User: The target is a PAS domain-containing protein from Alphaproteobacteria.

Target sequence: MGFDHKTHDIQPVLSSDDVPLEAARALYILWDDKRGQRLMPARRDFDPANMRALLEDIVLFDVDGAESRLRVRLHGTRIVQMSGLDLTGKYLDQIPGSENVGRRCQWVIAHKAPTFIRKVQLEWSQRSYRRYDVLALPLSANDKDVNMILFHLTFE

Starting minibinder sequence: MTKEERALRLARRYARVARSRPDTASARRLRRQVRELFAAADPYTAAQMYMYLKWSYDLLDDDGDADGRRRLEAILAEFEDVVFN

Here is the predicted structure of the unmutated complex.
């Protein structure tokens, strides 16, 4: 149904109004504040004390090596509970059903911009009947290359 | 101070001490305090503490301190049943 049909039309988040969910919006606002005048904030700009209500719902990806392989660096505990999988340490290209996650990440890398997508099917888990909304935020150590991507997932 | 606030403070202190001086009495005391706090926590608080510890050490490990990360993970593994069950 409808929304997966539109993944080729991925759009940047331009303001907090583009993220209508309270928790995801709070993370976007933090990301935007921390980047200041840069295109992207760094990993170290995110103090966990400012993210306490959000940490269970995040995935942090490394963009690893010259081929930009995506590796799950941190995997939130609520995501493990909802999916039945702890993917910490796994490369995305080794996870069946991850193709659309990979496309979203490549879009974020290419555009150096956040995106927000609603009603995504949980295709990378046996619990594929579940859906979530995803906010994807690029991070950079040098304000040029995306070296990490921070996801926030809100399950239905 | 709330239990969550105490846990966050201890986690940050432990991550710093474990990275630089892992075999000291002060590091062992902090590790024990973190273990005790996990053992007393309800499942929601334990999950918050777990994610905070993982995030805090990962944040301080921007130089790739694999030994410090392994030490923190060993502590967290003891309480994964509380977090994931």
């Amino acid at each position: 149904m409808g929304f997966d049909h539109k993944t080729h039309d991925i759009q940047p988040v331009l303001s907090s109004d583009d993220v209508p969910l309270e928790a995801a919006r709070a993370l976007y606002i933090l990301w935007d504040d921390k980047r200041g005048q840069r295109l992207m904030p760094a990993r170290r700009d995110f103090d966990p004390a400012n993210m306490r209500a959000l940490l269970e719902d995040i995935v942090l990806f490394d963009v690893d090596g010259a081929e930009s392989r995506l590796r799950v660096r941190l995997h939130g505990t609520r995501i493990v509970q909802m999916s039945g999988l702890d993917l910490t340490g796994k490369y995305l290209d080794q996870i069946p059903g991850s193709e659309n996650v990979g496309r979203r990440c490549q879009w974020v890398i290419a555009h150096k911009a956040p995106t927000f997508i609603r009603k995504v099917q949980l295709e990378w888990s046996q619990r594929s009947y579940r859906r979530y909304d995803v906010l994807a935020l690029p991070l950079s150590a040098n304000d040029k290359d995306v070296n990490m991507i921070l996801f926030h997932l809100t399950f239905e | 101070m709330t239990k969550e606030e105490r846990a966050l403070r201890l986690a940050r202190r432990y991550a710093r001490v474990a990275r630089s001086r892992p075999d000291t009495a002060s590091a062992r005391r902090l590790r024990r305090q973190v273990r005790e706090l996990f053992a007393a926590a309800d499942p929601y608080t334990a999950a918050q503490m777990y994610m905070y510890l993982k995030w805090s050490y990962d944040l301080l490990d921007d130089d790739g301190d694999a030994d410090g990360r392994r030490r923190l993970e060993a502590i967290l593994a003891e309480f994964e049943d509380v977090v994931f069950n």

Nothing here is measured in a lab: every structure and every effect is a computer prediction.

The first design is R12L. The binder's R12, in helix 1, forms a salt bridge with target D47. What happens?

Model: The change is predicted to be neutral, so the starting design remains the reference, the best so far. L12 makes no lasting contact with the target, which suggests that the salt bridge contributes little.

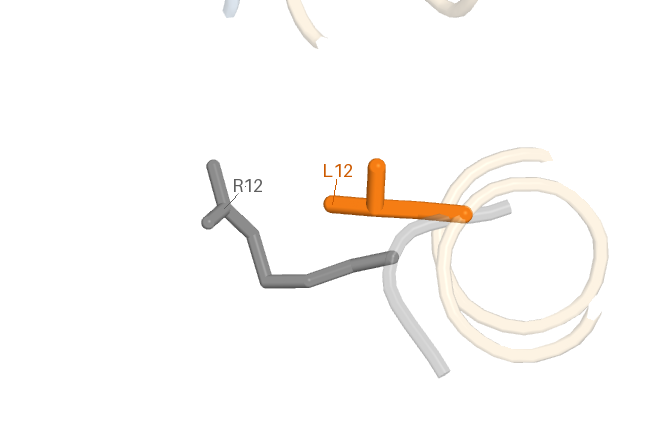
R12L, with the old binder overlaid on the new pose, the old side chain gray and the new one orange; target residues, blue in these close-ups, are too distant to appear. Here and below, any dashes link polar atoms that lie close in one sampled model; some don't hold up in repeat predictions, and the text doesn't count them.

User: What about R9D/R31A/V34S? Binder R9 is in helix 1, R31 and V34 are in helix 2, and none has a stable target contact.

Model: Together they are predicted to be beneficial, and this design becomes the reference. The new residues also stay off the target, while binder R12 loses its bridge to target D47 and binder W55 loses touch with target L150. These contacts don't explain the gain, and no single change can take the credit.

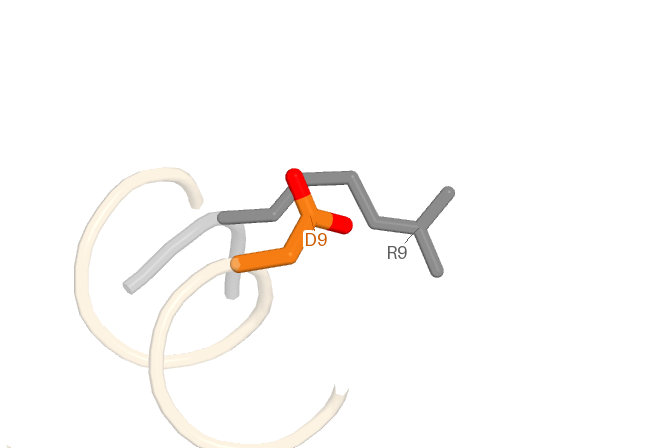
R9D, with the old binder overlaid on the new pose and no target residue near enough to draw.

User: Next is E5R/Y44F/V83K. Binder E5 in helix 1 grazes target R52, Y44 in a loop rests against target E56, and V83 in helix 4 brushes target T77.

Model: This is predicted to be severely damaging. The binder can no longer be placed reliably, so its new contacts are unknown. An arginine near target R52 could be repelled, and phenylalanine lacks a hydroxyl to offer target E56, but the three effects can't be separated.

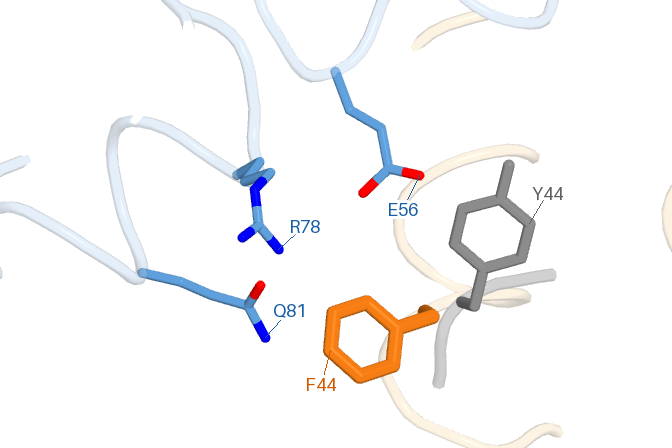
Y44F, shown with target E56, R78 and Q81.

User: And R12Q? In the reference, binder R12 has no persistent target contact.

Model: Glutamine here is predicted to weaken binding. Q12 lightly touches target D47 and A49, and binder E80 is no longer close to the similarly charged target D86. Neither shift accounts for the decline, especially as leucine was tolerated here in the starting design.

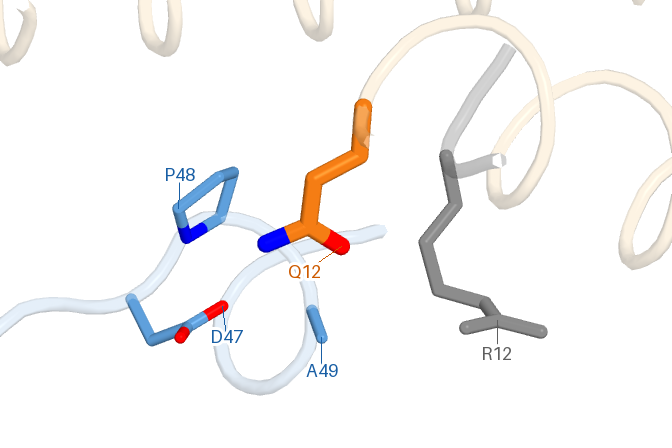
R12Q, shown with target D47, P48 and A49.

User: What does Y50M do? Binder Y50, in helix 3, lies against target T77.

Model: It is predicted to be strongly deleterious, leaving no dependable model of the complex. The broad, rigid ring may cover T77 or brace the binder's own helices in a way that flexible methionine cannot.

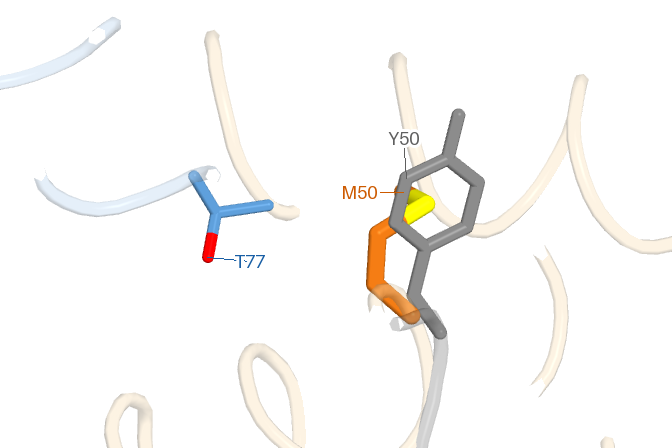
Y50M, shown with target T77.

User: Consider M51F/L59N/F84D. In helix 3, binder M51 nestles among target L55, E56, G76 and T77, and L59 meets target R43. Binder F84, in helix 4, covers target T77 and V80.

Model: The trio is predicted to weaken binding sharply, and the binder's position becomes uncertain. Two nonpolar side chains turn polar and a third grows bulkier. Any of these could spoil the fit, and this design doesn't show which.

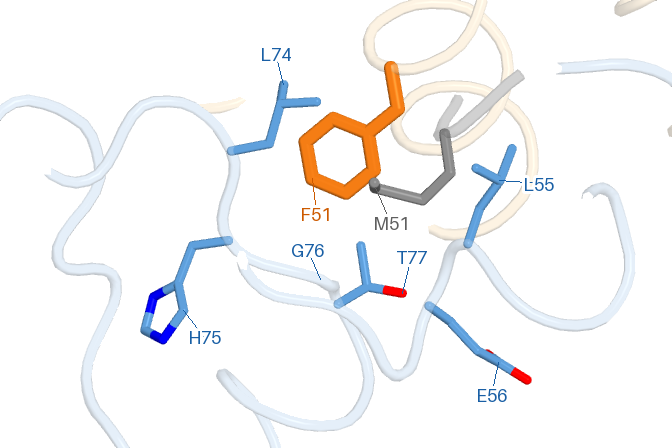
M51F, shown with target L55, E56, L74, H75, G76 and T77.

User: How about L8E? Binder L8, in helix 1, makes only glancing contact with target R52.

Model: The change is predicted to be deleterious. E8 does lie against R52 and form a salt bridge with it, so the contacts alone don't explain the result. Perhaps leucine supports the binder's fold, or an exposed ion pair fails to repay the cost of shedding water.

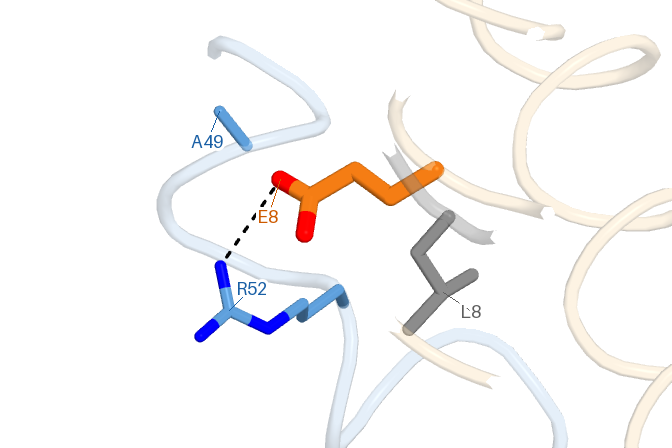
L8E, shown with target A49 and R52.

User: Now A47N/D58K/E80N. In helix 3, binder A47 touches target E56, while D58 forms salt bridges with target R43 and R73 and adjoins target L74. Binder E80, in helix 4, is near another acid, target D86.

Model: This combination is predicted to be highly damaging, with no trustworthy binding arrangement. D58K is a plausible cause, since it puts a positive charge between two arginines, though the other changes may contribute.

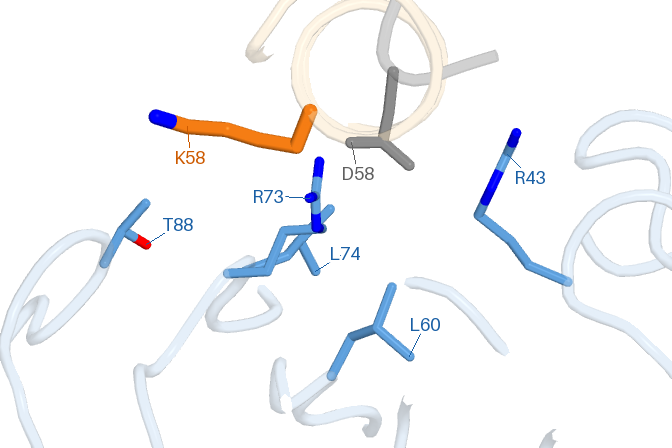
D58K, shown with target R43, L60, R73, L74 and T88.

User: What about M51F alone, replacing the binder methionine that sits among target L55, E56, G76 and T77?

Model: Even by itself, it is predicted to weaken binding greatly, and the binder finds no convincing placement. The space probably suits a slender, flexible chain better than a rigid ring. This change could account for the earlier M51F/L59N/F84D result, leaving the effects of the other two unknown.

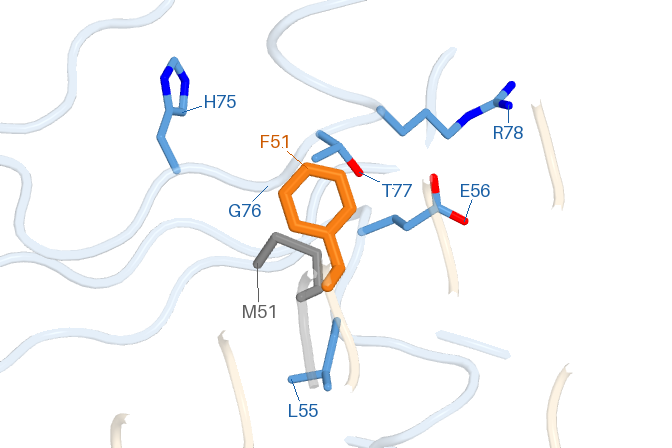
M51F overlaid on the reference pose, with target L55, E56, H75, G76, T77 and R78.

User: Next is F38K. Binder F38, in helix 2, makes no sustained contact with the target.

Model: It is predicted to be strongly advantageous, and this design is the new reference. K38 doesn't engage the target either, but the rest of helix 2 does: binder R32 gains a salt bridge with target D47, and binder Q33 settles against target P48. Binder E36 also approaches D47, despite their matching charges. Replacing the ring may let the helix sit differently, an indirect benefit.

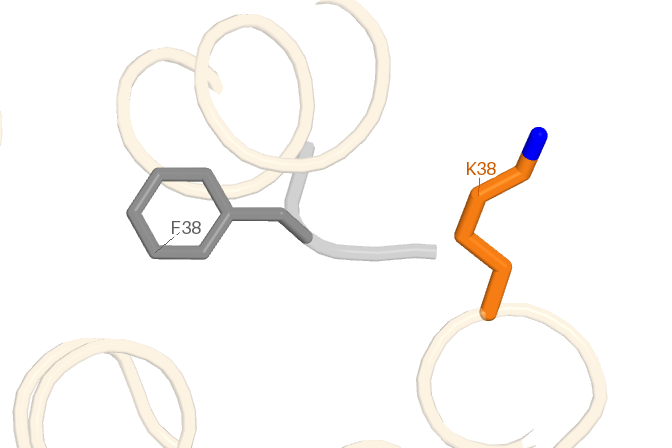
F38K, with the old binder overlaid on the new pose and no target residue within drawing range.

User: And Q33H/W55Q/F84S? Binder Q33 touches target P48, and F84 covers target T77 and V80. Binder W55, in helix 3, is surrounded by target R43, F46, P48, M51, L55, I58, L74 and L150, with backbone hydrogen bonds involving R43 and F46.

Model: These changes are predicted to be very damaging, and no reliable complex emerges. Glutamine is unlikely to fill the largely hydrophobic pocket that holds the tryptophan. That makes W55Q the leading suspect, although F84S also removes a ring and no change is isolated.

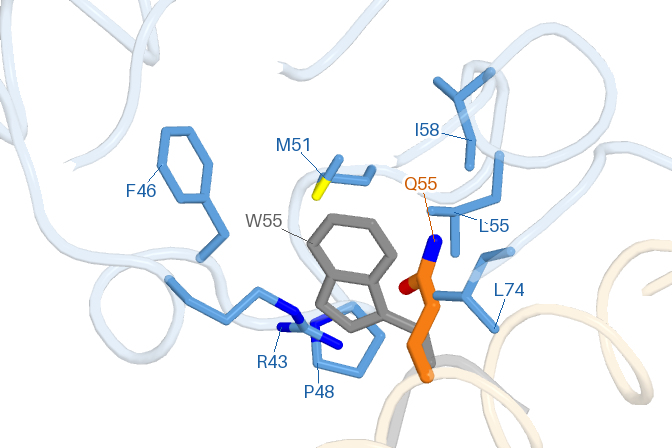
W55Q overlaid on the reference pose, with target R43, F46, P48, M51, L55, I58 and L74.

User: What of R29Y/Y52F/L59A? Binder R29 in helix 2 skims target R44. In helix 3, Y52 lies over target P48 and A49, and L59 against target R43 and R44.

Model: The set is predicted to be deleterious. F52 keeps both contacts, but Y29 only grazes target P48 and A59 hardly reaches target R43. Binder R32 loses its bridge to target D47, and binder D58 no longer fits snugly against R43. Alanine may be too short to cover the nonpolar stems of the arginines, though the cause could lie with the other changes.

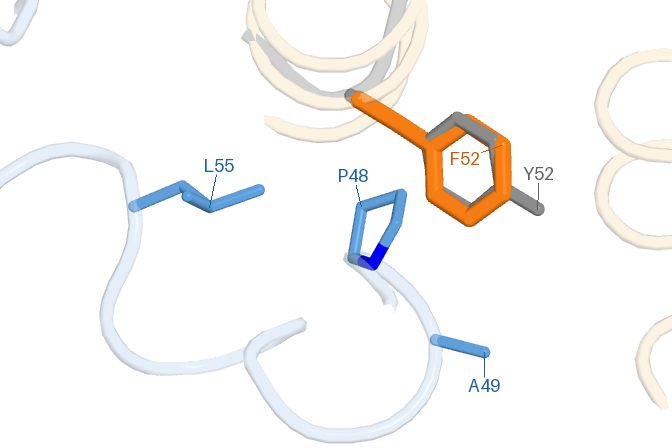
Y52F, shown with target P48, A49 and L55.

User: Then A47G/Y50W/Y52L, all in helix 3. Binder A47 contacts target E56, Y50 contacts target T77, and Y52 contacts target P48 and A49.

Model: A large weakening of binding is predicted. W50 and L52 keep the same partners, while G47 only brushes target E56 and T77. Binder T45 and Q48 pick up E56, and binder M51 trades E56 for target I58. Binder W55 loses its hydrogen bond to the target F46 backbone and its contact with target L55. Together, the changes seem to unseat the tryptophan, and glycine may also loosen the helix.

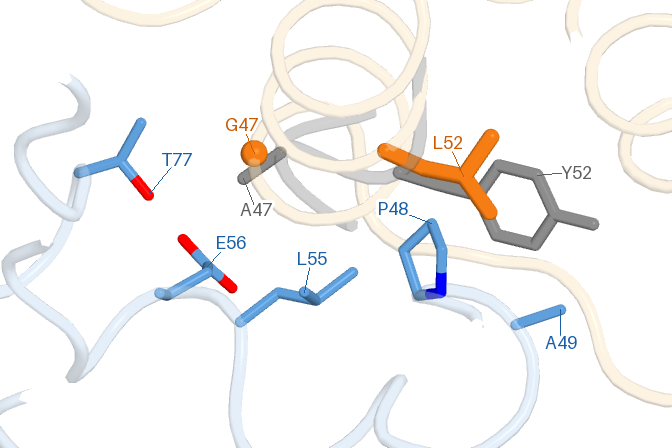
Y52L and A47G, shown with target P48, A49, L55, E56 and T77.

User: How does D58E/L59F/F84L fare? Binder D58 bridges target R43 and R73 beside L74, binder L59 leans on target R43 and R44, and binder F84 on target T77 and V80.

Model: It is predicted to be damaging. E58 keeps target R73 and L74, adding a backbone hydrogen bond with R73, but loses the R43 bridge. F59 reaches target R43, L60, R73 and M148, L84 adds target Q81, and binder V83 presses against target T77. Meanwhile, binder R32, Q33 and M51 lose target D47, P48 and E56, respectively. The larger residues at 58 and 59 may shift the binder, trading useful contacts for less useful ones.

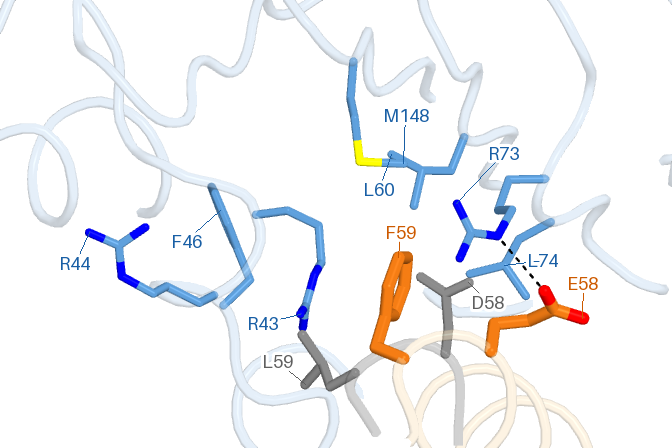
D58E and L59F, shown with target R43, R44, F46, L60, R73, L74 and M148.

User: What about E36D? Binder E36, in helix 2, sits near the negative charge of target D47.

Model: The shorter acid is predicted to be tolerated, with no clear gain, so the reference stays. D36 remains near D47, and any repulsion presumably persists.

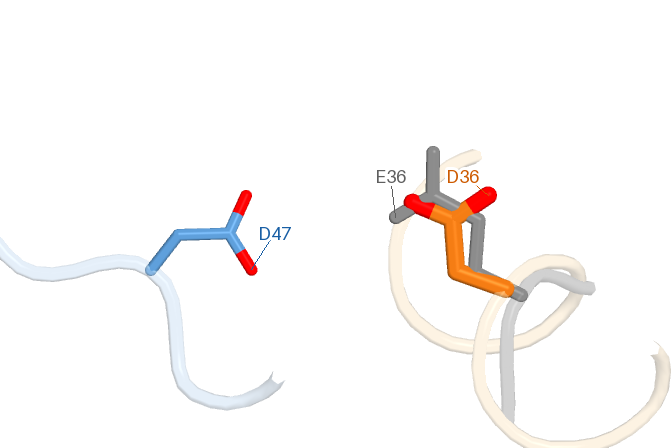
E36D, shown with target D47.

User: And L59M, where the binder's leucine rests on target R43 and R44?

Model: This is predicted to be neutral, and the reference is unchanged. M59 touches both arginines, although binder D58 loses its close fit against R43. A nonpolar chain of similar size appears to do the same job.

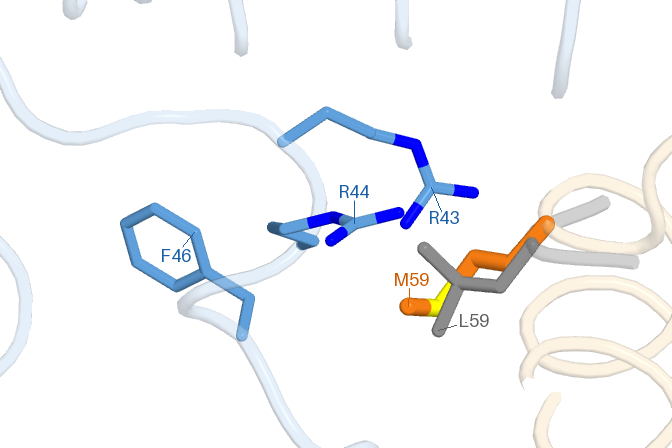
L59M, shown with target R43, R44 and F46.

User: Which design is best overall, and what does this target want?

Model: The best carries R9D/R31A/V34S/F38K. It is predicted to bind far better than the start, with a confidently modelled interface, although none of the four changed residues has a lasting target contact.

Its sequence is: MTKEERALDLARRYARVARSRPDTASARRLARQSRELKAAADPYTAAQMYMYLKWSYDLLDDDGDADGRRRLEAILAEFEDVVFN

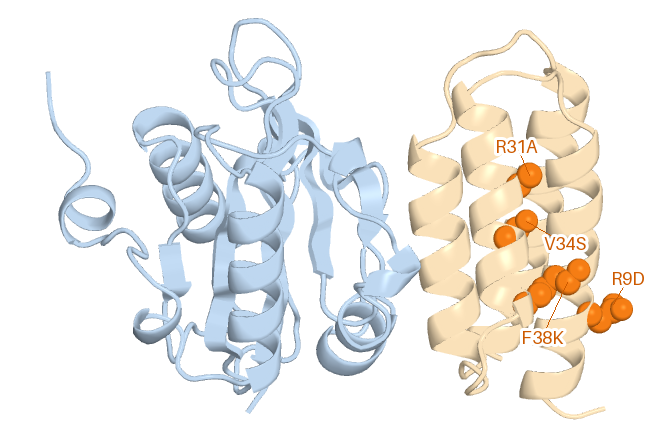
The whole final complex, with the target pale blue, the binder pale orange and the side chains that differ from the start as orange spheres.

The predictions favor an interface built on binder helix 3. Single changes support a slender methionine at 51, beside target L55, E56, G76 and T77, and tyrosine over methionine at 50, against T77. Position 59 accepts leucine or methionine along target R43 and R44.

Contacts and combined changes also point, less directly, to tryptophan at 55 for the hydrophobic pocket, aspartate at 58 for target R43 and R73, and a large nonpolar residue at 84 for target T77 and V80. Binder A47 meets target E56, Y52 covers target P48 and A49, and helix 2 adds R32 and Q33 against target D47 and P48, apparently helped by lysine at 38.

The predictions argue against phenylalanine at 51, glutamate at 8 and glutamine at 12, and more tentatively against a positive charge at 58 or polar replacements at 55 and 84. They favor preserving the central fit over simply adding contacts, since even a new salt bridge can accompany weaker predicted binding.